Target, a CBS domain-containing protein from Pseudonocardia: MRVQDVMRRAGTVEAGMPIPTASAVLAARGDEVAPVADSSGRLVGVVTRGDLAGPVLPNGWQLELDPEAVVAAVMTHRPVVVRPGDDLGAVVSLMRTRALPAVAVGDGARVVGVLLLADAARAVDPVGR

Starting minibinder: QTLPPEEGFKNLVKLLSGIPFVPNDIAKLFDPEAVEIVHEFMDEKVENHKDLLGEDFSELLQKELDKRKEKTKKAMEKENKKFEKEKKKEEKQ

Co-folded model of the target and the binder:
């Protein structure tokens, strides 16, 4: 089983994009996660819908983040990059060892998706987790 | 493959600037747990940027963070005083 069999083919968002805009883009695409590119198209981070929404307060109220704040302020910087053809079991082991909830998928210059640990772990261990 | 430190500083300051209004709203709820969650979020974002920012920008951010936490403490004390005044009025009836 390879990374590409389980990865999400998510389009990028820009590091300078306002948080509400990025949140709407992910929602419209049905994406829970996106790679983040700088103005040159280079991978600089990974961001989730949770990152863009901010923390949930005790009564279930969502803390509203400043609408002019940008993706780069909440993204995970310096993402680990794996290849689509990498062995899924090896990548799951790496992600667990380094406590990485997500990794970018691509060749460093071109990003094709994101692998979530939850998806990868379910695929390699379909029972009891 | 990292953003320039000055850009990282600007981005994080913008995010944190929006939070002062949120601490005032949280203090109106009189909920210490909500305040702690917000402060932990702020601490997390500052920590996540530490390696990007270097020493000088990190010091500036820590000072700004401390100022905002103090503002929240004062807002909570103000709301608590209002609550105690209202409670005393009800007890006299």
């Amino acid at each position: 089983m390879r990374v590409q069999d389980v990865m999400r083919r998510a389009g990028t968002v820009e590091a300078g994009m306002p948080i509400p805009t990025a949140s709407a883009v992910l929602a419209a695409r049905g994406d829970e996660v996106a790679p983040v590119a700088d103005s040159s198209g280079r991978l600089v981070g990974v961001v989730t819908r949770g990152d863009l929404a901010g923390p949930v307060l005790p009564n279930g109220w969502q803390l509203e983040l400043d609408p002019e704040a940008v993706v780069a302020a909440v993204m995970t910087h310096r993402p680990v990059v794996v290849r689509p053809g990498d062995d899924l079991g090896a990548v799951v082991s790496l992600m667990r060892t380094r406590a990485l909830p997500a990794v970018a998928v691509g060749d460093g210059a071109r990003v094709v998706g994101v692998l979530l640990l939850a998806d990868a772990a379910r695929a390699v261990d379909p029972v009891g987790r | 493959q990292t953003l320039p430190p000055e850009e990282g500083f600007k981005n994080l300051v913008k995010l944190l600037s929006g939070i002062p209004f949120v601490p005032n709203d949280i203090a109106k709820l009189f909920d210490p747990e909500a305040v702690e969650i917000v402060h932990e979020f702020m601490d997390e974002k500052v920590e996540n940027h530490k390696d990007l920012l270097g020493e000088d920008f990190s010091e500036l951010l820590q000072k700004e963070l401390d100022k905002r936490k103090e503002k929240t403490k004062k807002a909570m004390e103000k709301e608590n005083k209002k609550f105690e005044k209202e409670k005393k009025k009800e007890e006299k009836q």

The starting site is largely nonpolar. Binder helix 1 sets L15 against target L65, A69, A73 and V74, while binder K14 forms salt bridges with target D66 and E68. Helix 2 runs past target P55, P58, L63, V74 and H77.

All structures and binding outcomes here are computed, not measured. Each variant is compared with the template, the best design so far. Residues belong to the binder unless marked as the target's.

## Variant 1

With Q1->E, L12->Q and D31->S, predicted affinity sinks below the template's. The original residues only graze the target, and the variant cannot be placed reliably, so contacts leave the loss unexplained.

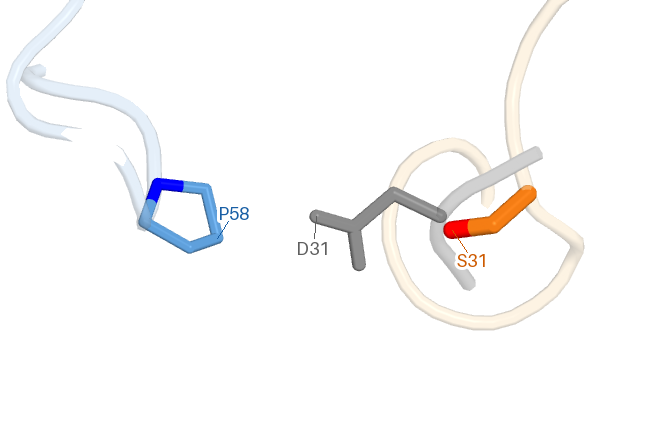
D31->S on the earlier pose near target P58, with the old side chain gray, the new one orange and target residues blue. Here and below, any dashes link polar atoms that lie close in one sampled model; only those that persist from model to model count as bonds in the text.

## Variant 2

T2->Q, L3->Y, N11->I and L15->W versus the template: the predicted advantage goes to the template. The substitutions alter residues that rest on target R78, V70 and the nonpolar patch around A73. With four changes and an uncertain pose, none can be singled out.

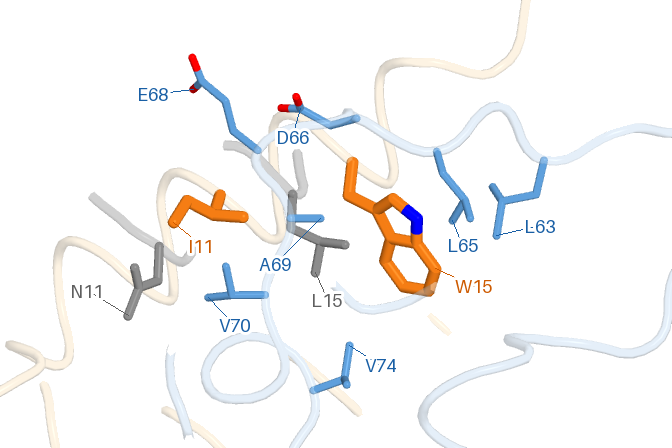
L15->W and N11->I among target L65, A69, V70 and V74.

## Variant 3

Put simply, F30->T is predicted to make the binder stick far more tightly. Neither side chain at this loop position touches the target consistently. Elsewhere, F21 gains target P67, while K14 and V22 lose packing against target E68 and L63. Removing the bulky ring may let the loop settle differently, but contacts do not explain so large a gain. This becomes the template.

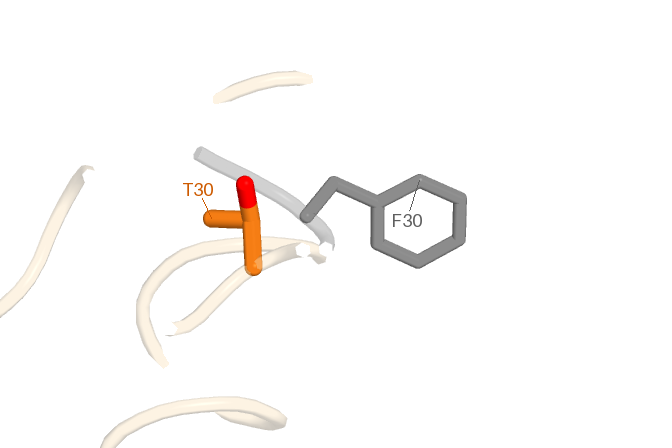
F30->T, with no target residue close enough to draw.

## Variant 4

K14->Y, L15->F, D31->E and E33->Q together are a large predicted loss for binding. Tyrosine cannot reproduce K14's salt bridges to target D66 and E68, a plausible cost. However, the residues meeting target V74 and P58 change too, and no dependable pose emerges.

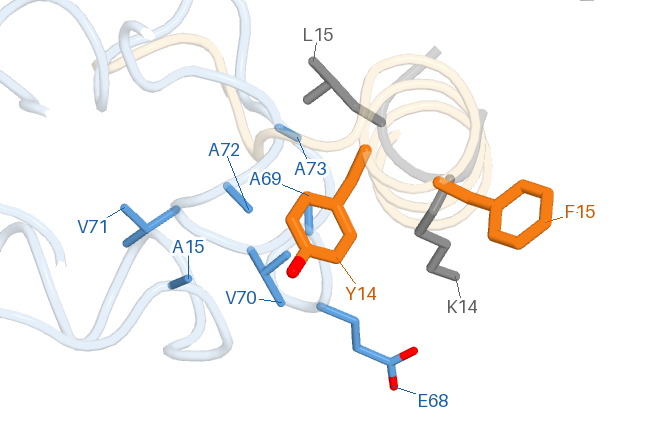
L15->F and K14->Y on the earlier pose near target E68, A69, V70 and A73.

## Variant 5

For L3->T, F21->Y and E33->R, the predicted call is sharply reduced binding. In the template, L3 lies against target A15, V44 and M75, F21 against target L65 through P67, and E33 against target P58. Lost nonpolar surface or the charge reversal could matter, but the new pose is too uncertain to tell.

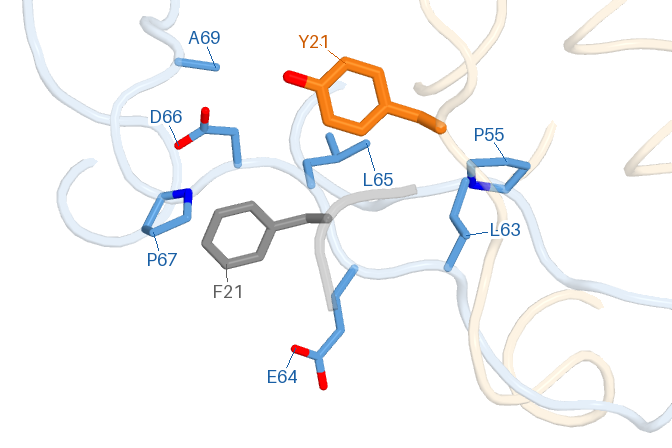
F21->Y on the earlier pose near target L65, D66 and P67.

## Variant 6

With N24->G, D51->E and F83->L, the modelled hold is firmer than the template's. D51 only skims target R78, whereas the longer E51 packs against it and makes a hydrogen bond involving backbone. Positions 24 and 83 have no lasting contact before or after. K45 also gains a hydrogen bond to the backbone of target D51. The extra reach of E51 may help, though it is not isolated. All three carry forward.

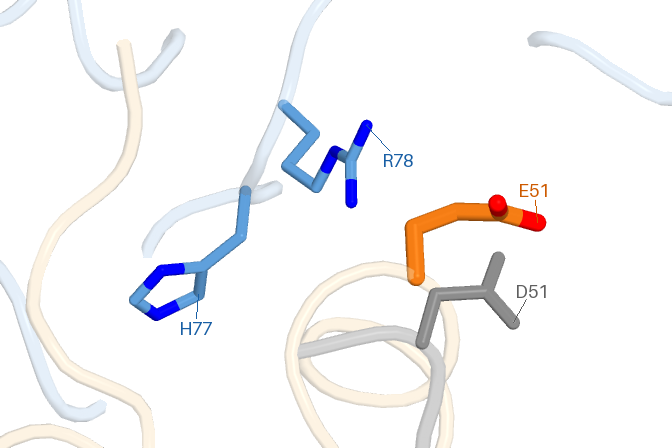
D51->E beside target H77 and R78.

## Variant 7

With Q1->N, K28->T and E79->D, affinity probably falls far below the template's. Only K28 had substantial contacts, against target L57 and W61. Shortening it might cost packing in this template, but the variant's placement is too doubtful to confirm that.

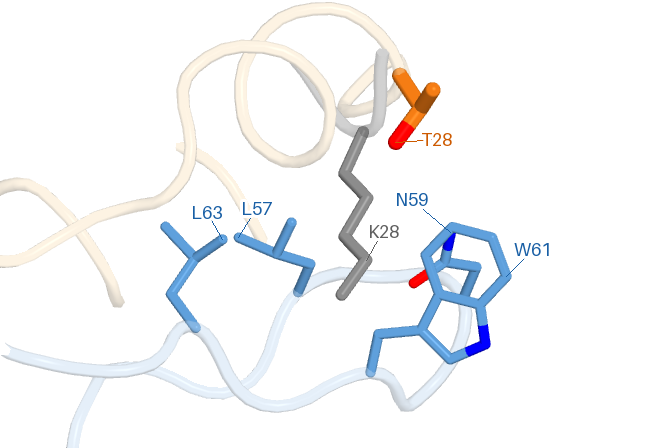
K28->T on the earlier pose near target L57, N59 and W61.

## Variant 8

L15->W, P20->K, I26->D and L52->V versus the template: the prediction favors the variant. W15 keeps target A73 and V74 and trades target L65 for A69. K20 forms a backbone hydrogen bond with target E64, plausibly because lysine has the amide hydrogen that proline lacks. V52 adds target R78 to its contact with target H77, and D26 brushes target N59.

The pose shifts, moving F21 onto target L57 and W61. All four carry forward and share the credit. L15->W also appeared in variant 2, so its value may depend on its surroundings.

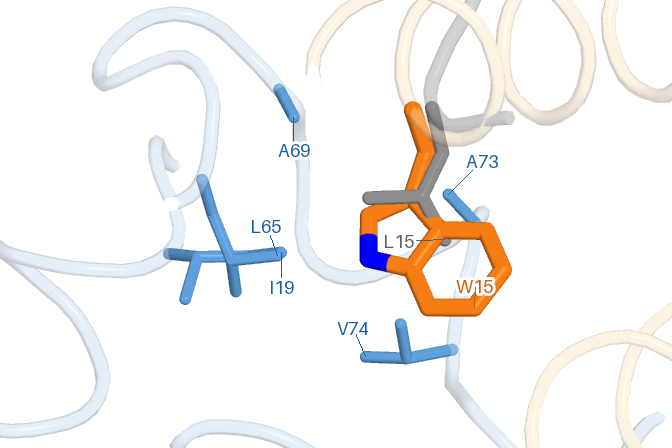
L15->W among target I19, L65, A69, A73 and V74.

## Variant 9

Q1->N, K28->T and D31->M should leave the binder sticking about as before. N1 still meets target R42, and M31 stays clear. T28 preserves the backbone hydrogen bonds to target N59 and W61. In this pose, position 28 seems to work mainly through its backbone, which may explain the contrast with variant 7. The template stays.

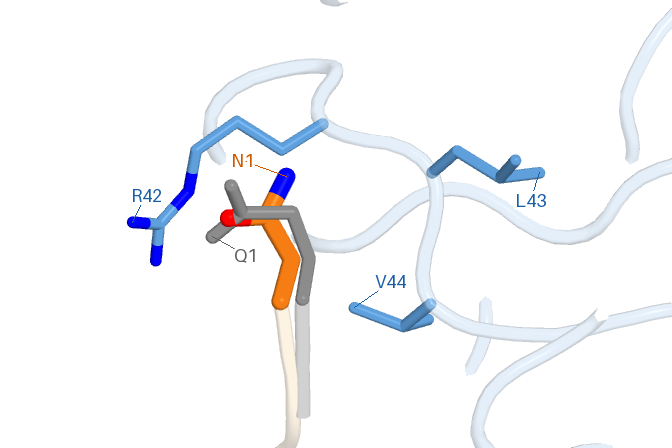
Q1->N beside target R42, L43 and V44.

## Variant 10

D26->F is predicted to be binding-neutral. Both residues only skim target N59, so the ring apparently finds no surface to cover.

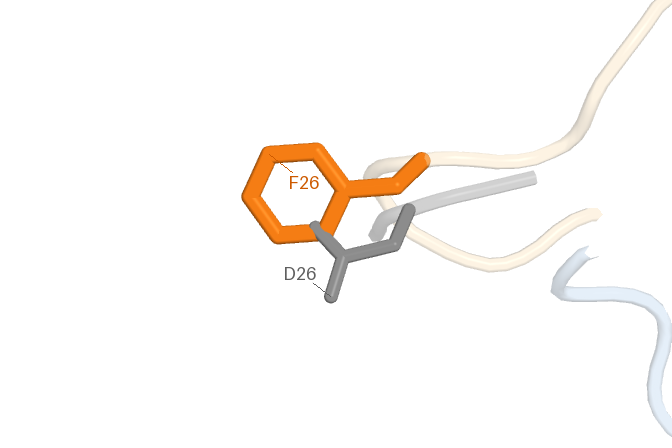
D26->F, with no target residue close enough to draw.

## Variant 11

For F21->Q, K28->L, E33->R and F41->N, the prediction is much weaker binding. The binder adopts a different pose. Q21 leaves target L57 and W61 and hydrogen-bonds to the backbone of target G54 and V56. Position 28 loses its bonds to target N59 and W61, position 33 leaves target P58, and position 41 leaves target G54 and P55. One new polar anchor apparently cannot repay so many losses.

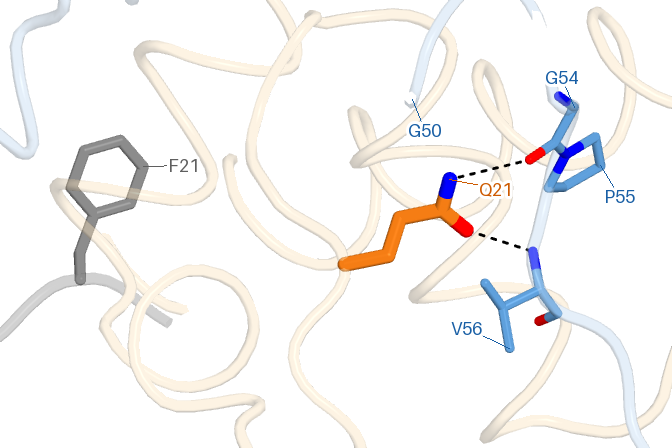
F21->Q near target G54, P55 and V56, with the old binder laid onto the new pose.

## Variant 12

With F21->Y alone, the modelled hold is neither firmer nor looser. Tyrosine keeps target L57 and W61 and adds target L63. The hydroxyl is tolerated here, although variant 5 tested it in another pose.

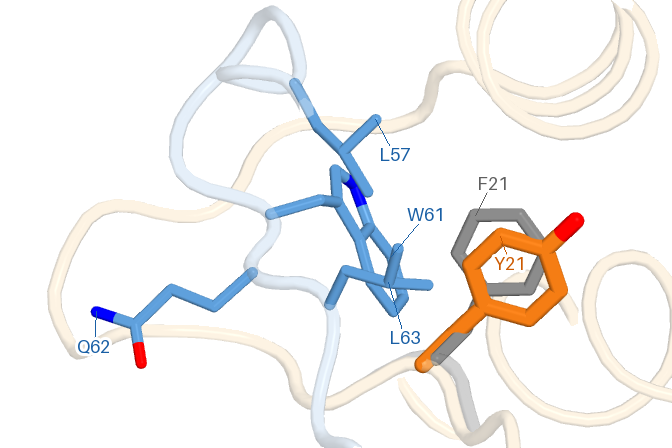
F21->Y among target L57, W61 and L63.

## Variant 13

The D31->S variant's affinity probably stays level with the template's. Aspartate has no persistent contact and serine only grazes target N59, suggesting a peripheral position.

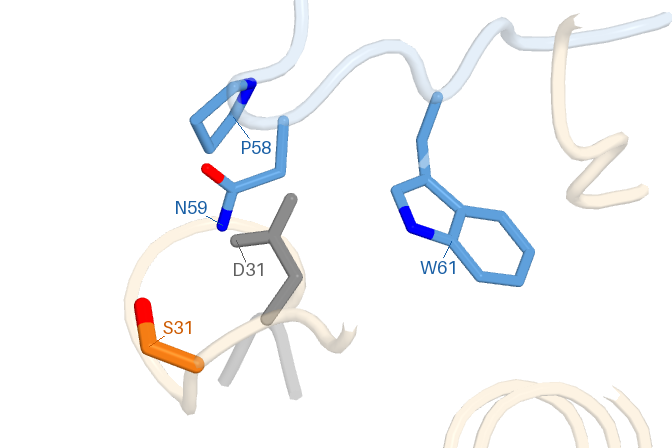
D31->S near target P58, N59 and W61.

## Variant 14

Q1->G, L3->E, F21->G and L83->I versus the template: a predicted tie. G1 loosens contact with target R42, E3 trades target A15 and M75 for H77, and I83 stays on target W61. G21 gives up most packing against target L57 and W61, while K20 gains a salt bridge to target E64. Either the ring is dispensable or gains offset its loss.

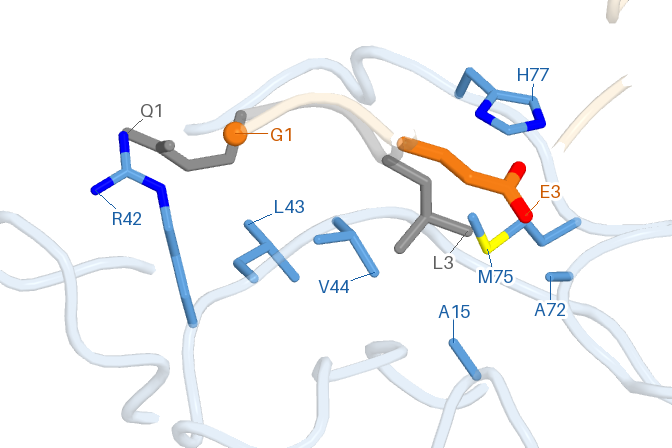
L3->E and Q1->G near target A15, R42, M75 and H77.

## Variant 15

L12->I, F21->V and N48->L are predicted to make the binder stick more tightly. V21 retains target L57 and W61, and valine's branched shape generally suits a strand. I12 grazes target A73, as leucine did. L48 gives up asparagine's packing on target T76 and its hydrogen bond to the backbone of target H77.

Elsewhere, H49 gains a bond to the backbone of target A73, and N80 reaches target W61. The benefit may therefore be indirect. All three carry forward.

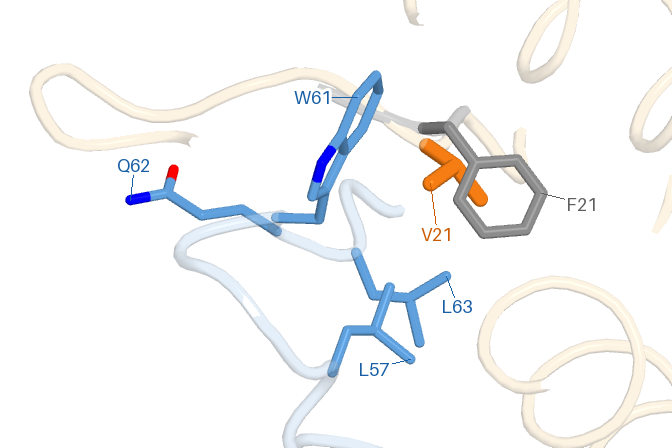
F21->V beside target L57, W61 and L63.

## Variant 16

L29->A, F41->S and H49->R are together binding-neutral in the model. A29 loses the backbone bond to target N59. S41 keeps target P55 but loses target G54 and L63. R49 keeps its bond to the backbone of target A72 but leaves target A73 and H77. New packing by A34 on target L57 and W61 may compensate. The template stays.

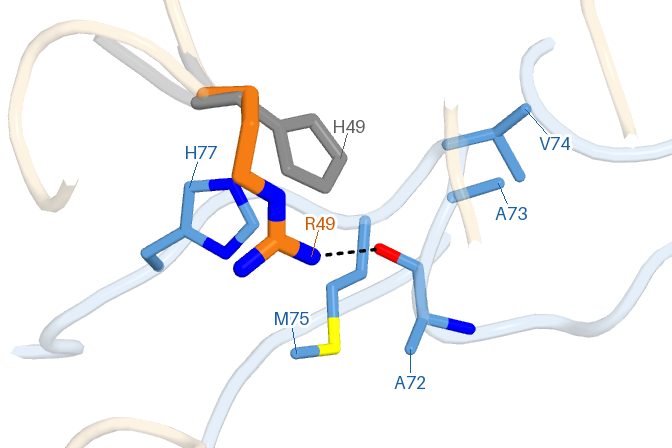
H49->R near target A72, A73 and H77.

## Variant 17

For I19->V, A27->V and L29->G, the predicted call is no real change. V19 remains marginal, V27 settles against target G60 and W61, and position 29 switches its backbone bond from target N59 to W61. Meanwhile, K28 and T30 lose contacts with target W61, so the loop seems to exchange comparable interactions.

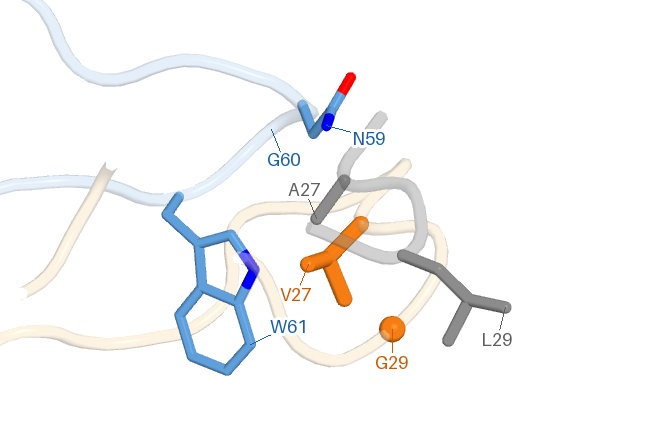
A27->V and L29->G beside target N59, G60 and W61.

## Variant 18

With E79->D, the computed hold matches the template's. The shorter acid still rests against target W61, so the extra methylene appears unnecessary here.

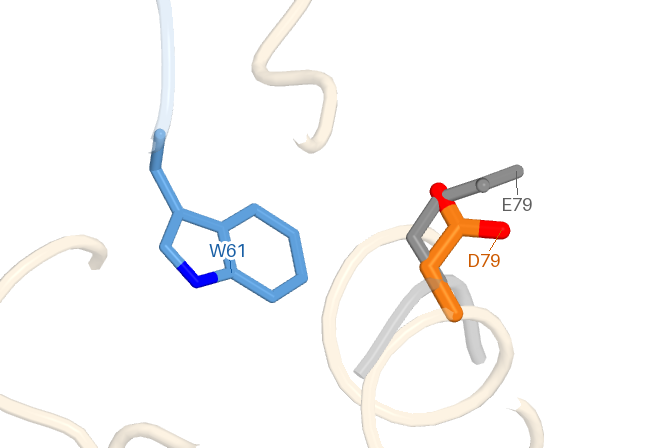
E79->D beside target W61.

## What the target favors

The best design is variant 15, with a confidently modelled interface and far stronger predicted binding than the start: QTLPPEEGFKNIVKWLSGIKVVPGDDAKLTDPEAVEIVHEFMDEKVELHKEVLGEDFSELLQKELDKRKEKTKKAMEKENKKLEKEKKKEEKQ

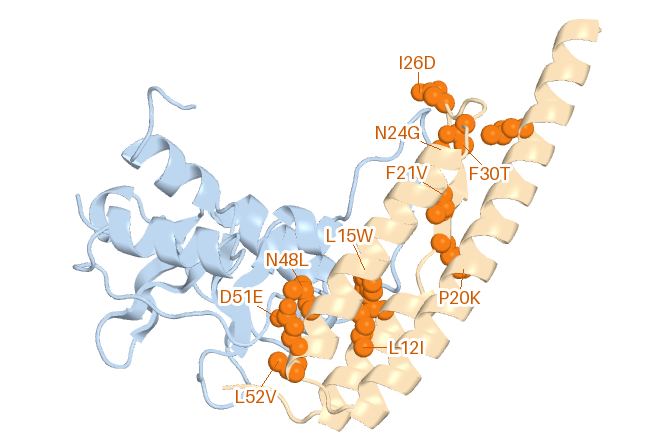
The final complex, target pale blue and binder pale orange, with side chains changed from the start as orange spheres.

The predictions favor a binder that pairs with the edge of the target's strand. Binder K20, V22, G24 and K28 make backbone hydrogen bonds to target E64, Q62, G60 and N59. This calls for available backbone groups, and probably no proline at position 20. Target W61 is surrounded by V21, P23, T30 and helix 3 residues 76, 79, 80 and 83. Position 21 accepts valine or an aromatic ring, and threonine is strongly favored over phenylalanine at position 30, the only isolated gain.

Nonpolar side chains cover the remaining core: W15 on target A69, A73 and V74, and A34, I37, V38 and F41 along target G54 to L63. Positive K14 and K45 pair with target D66 and D51. H49 bonds to target A72, A73 and H77, and V52 rests on target H77 and R78. Positions 41 and 49 can tolerate change, at least in combination, and positions 26 and 31 are permissive in the later pose.

The predictions argue against stripping several anchors at once. Replacing K14 or E33 also warrants caution, since every such variant has much weaker predicted binding, though neither position was changed alone.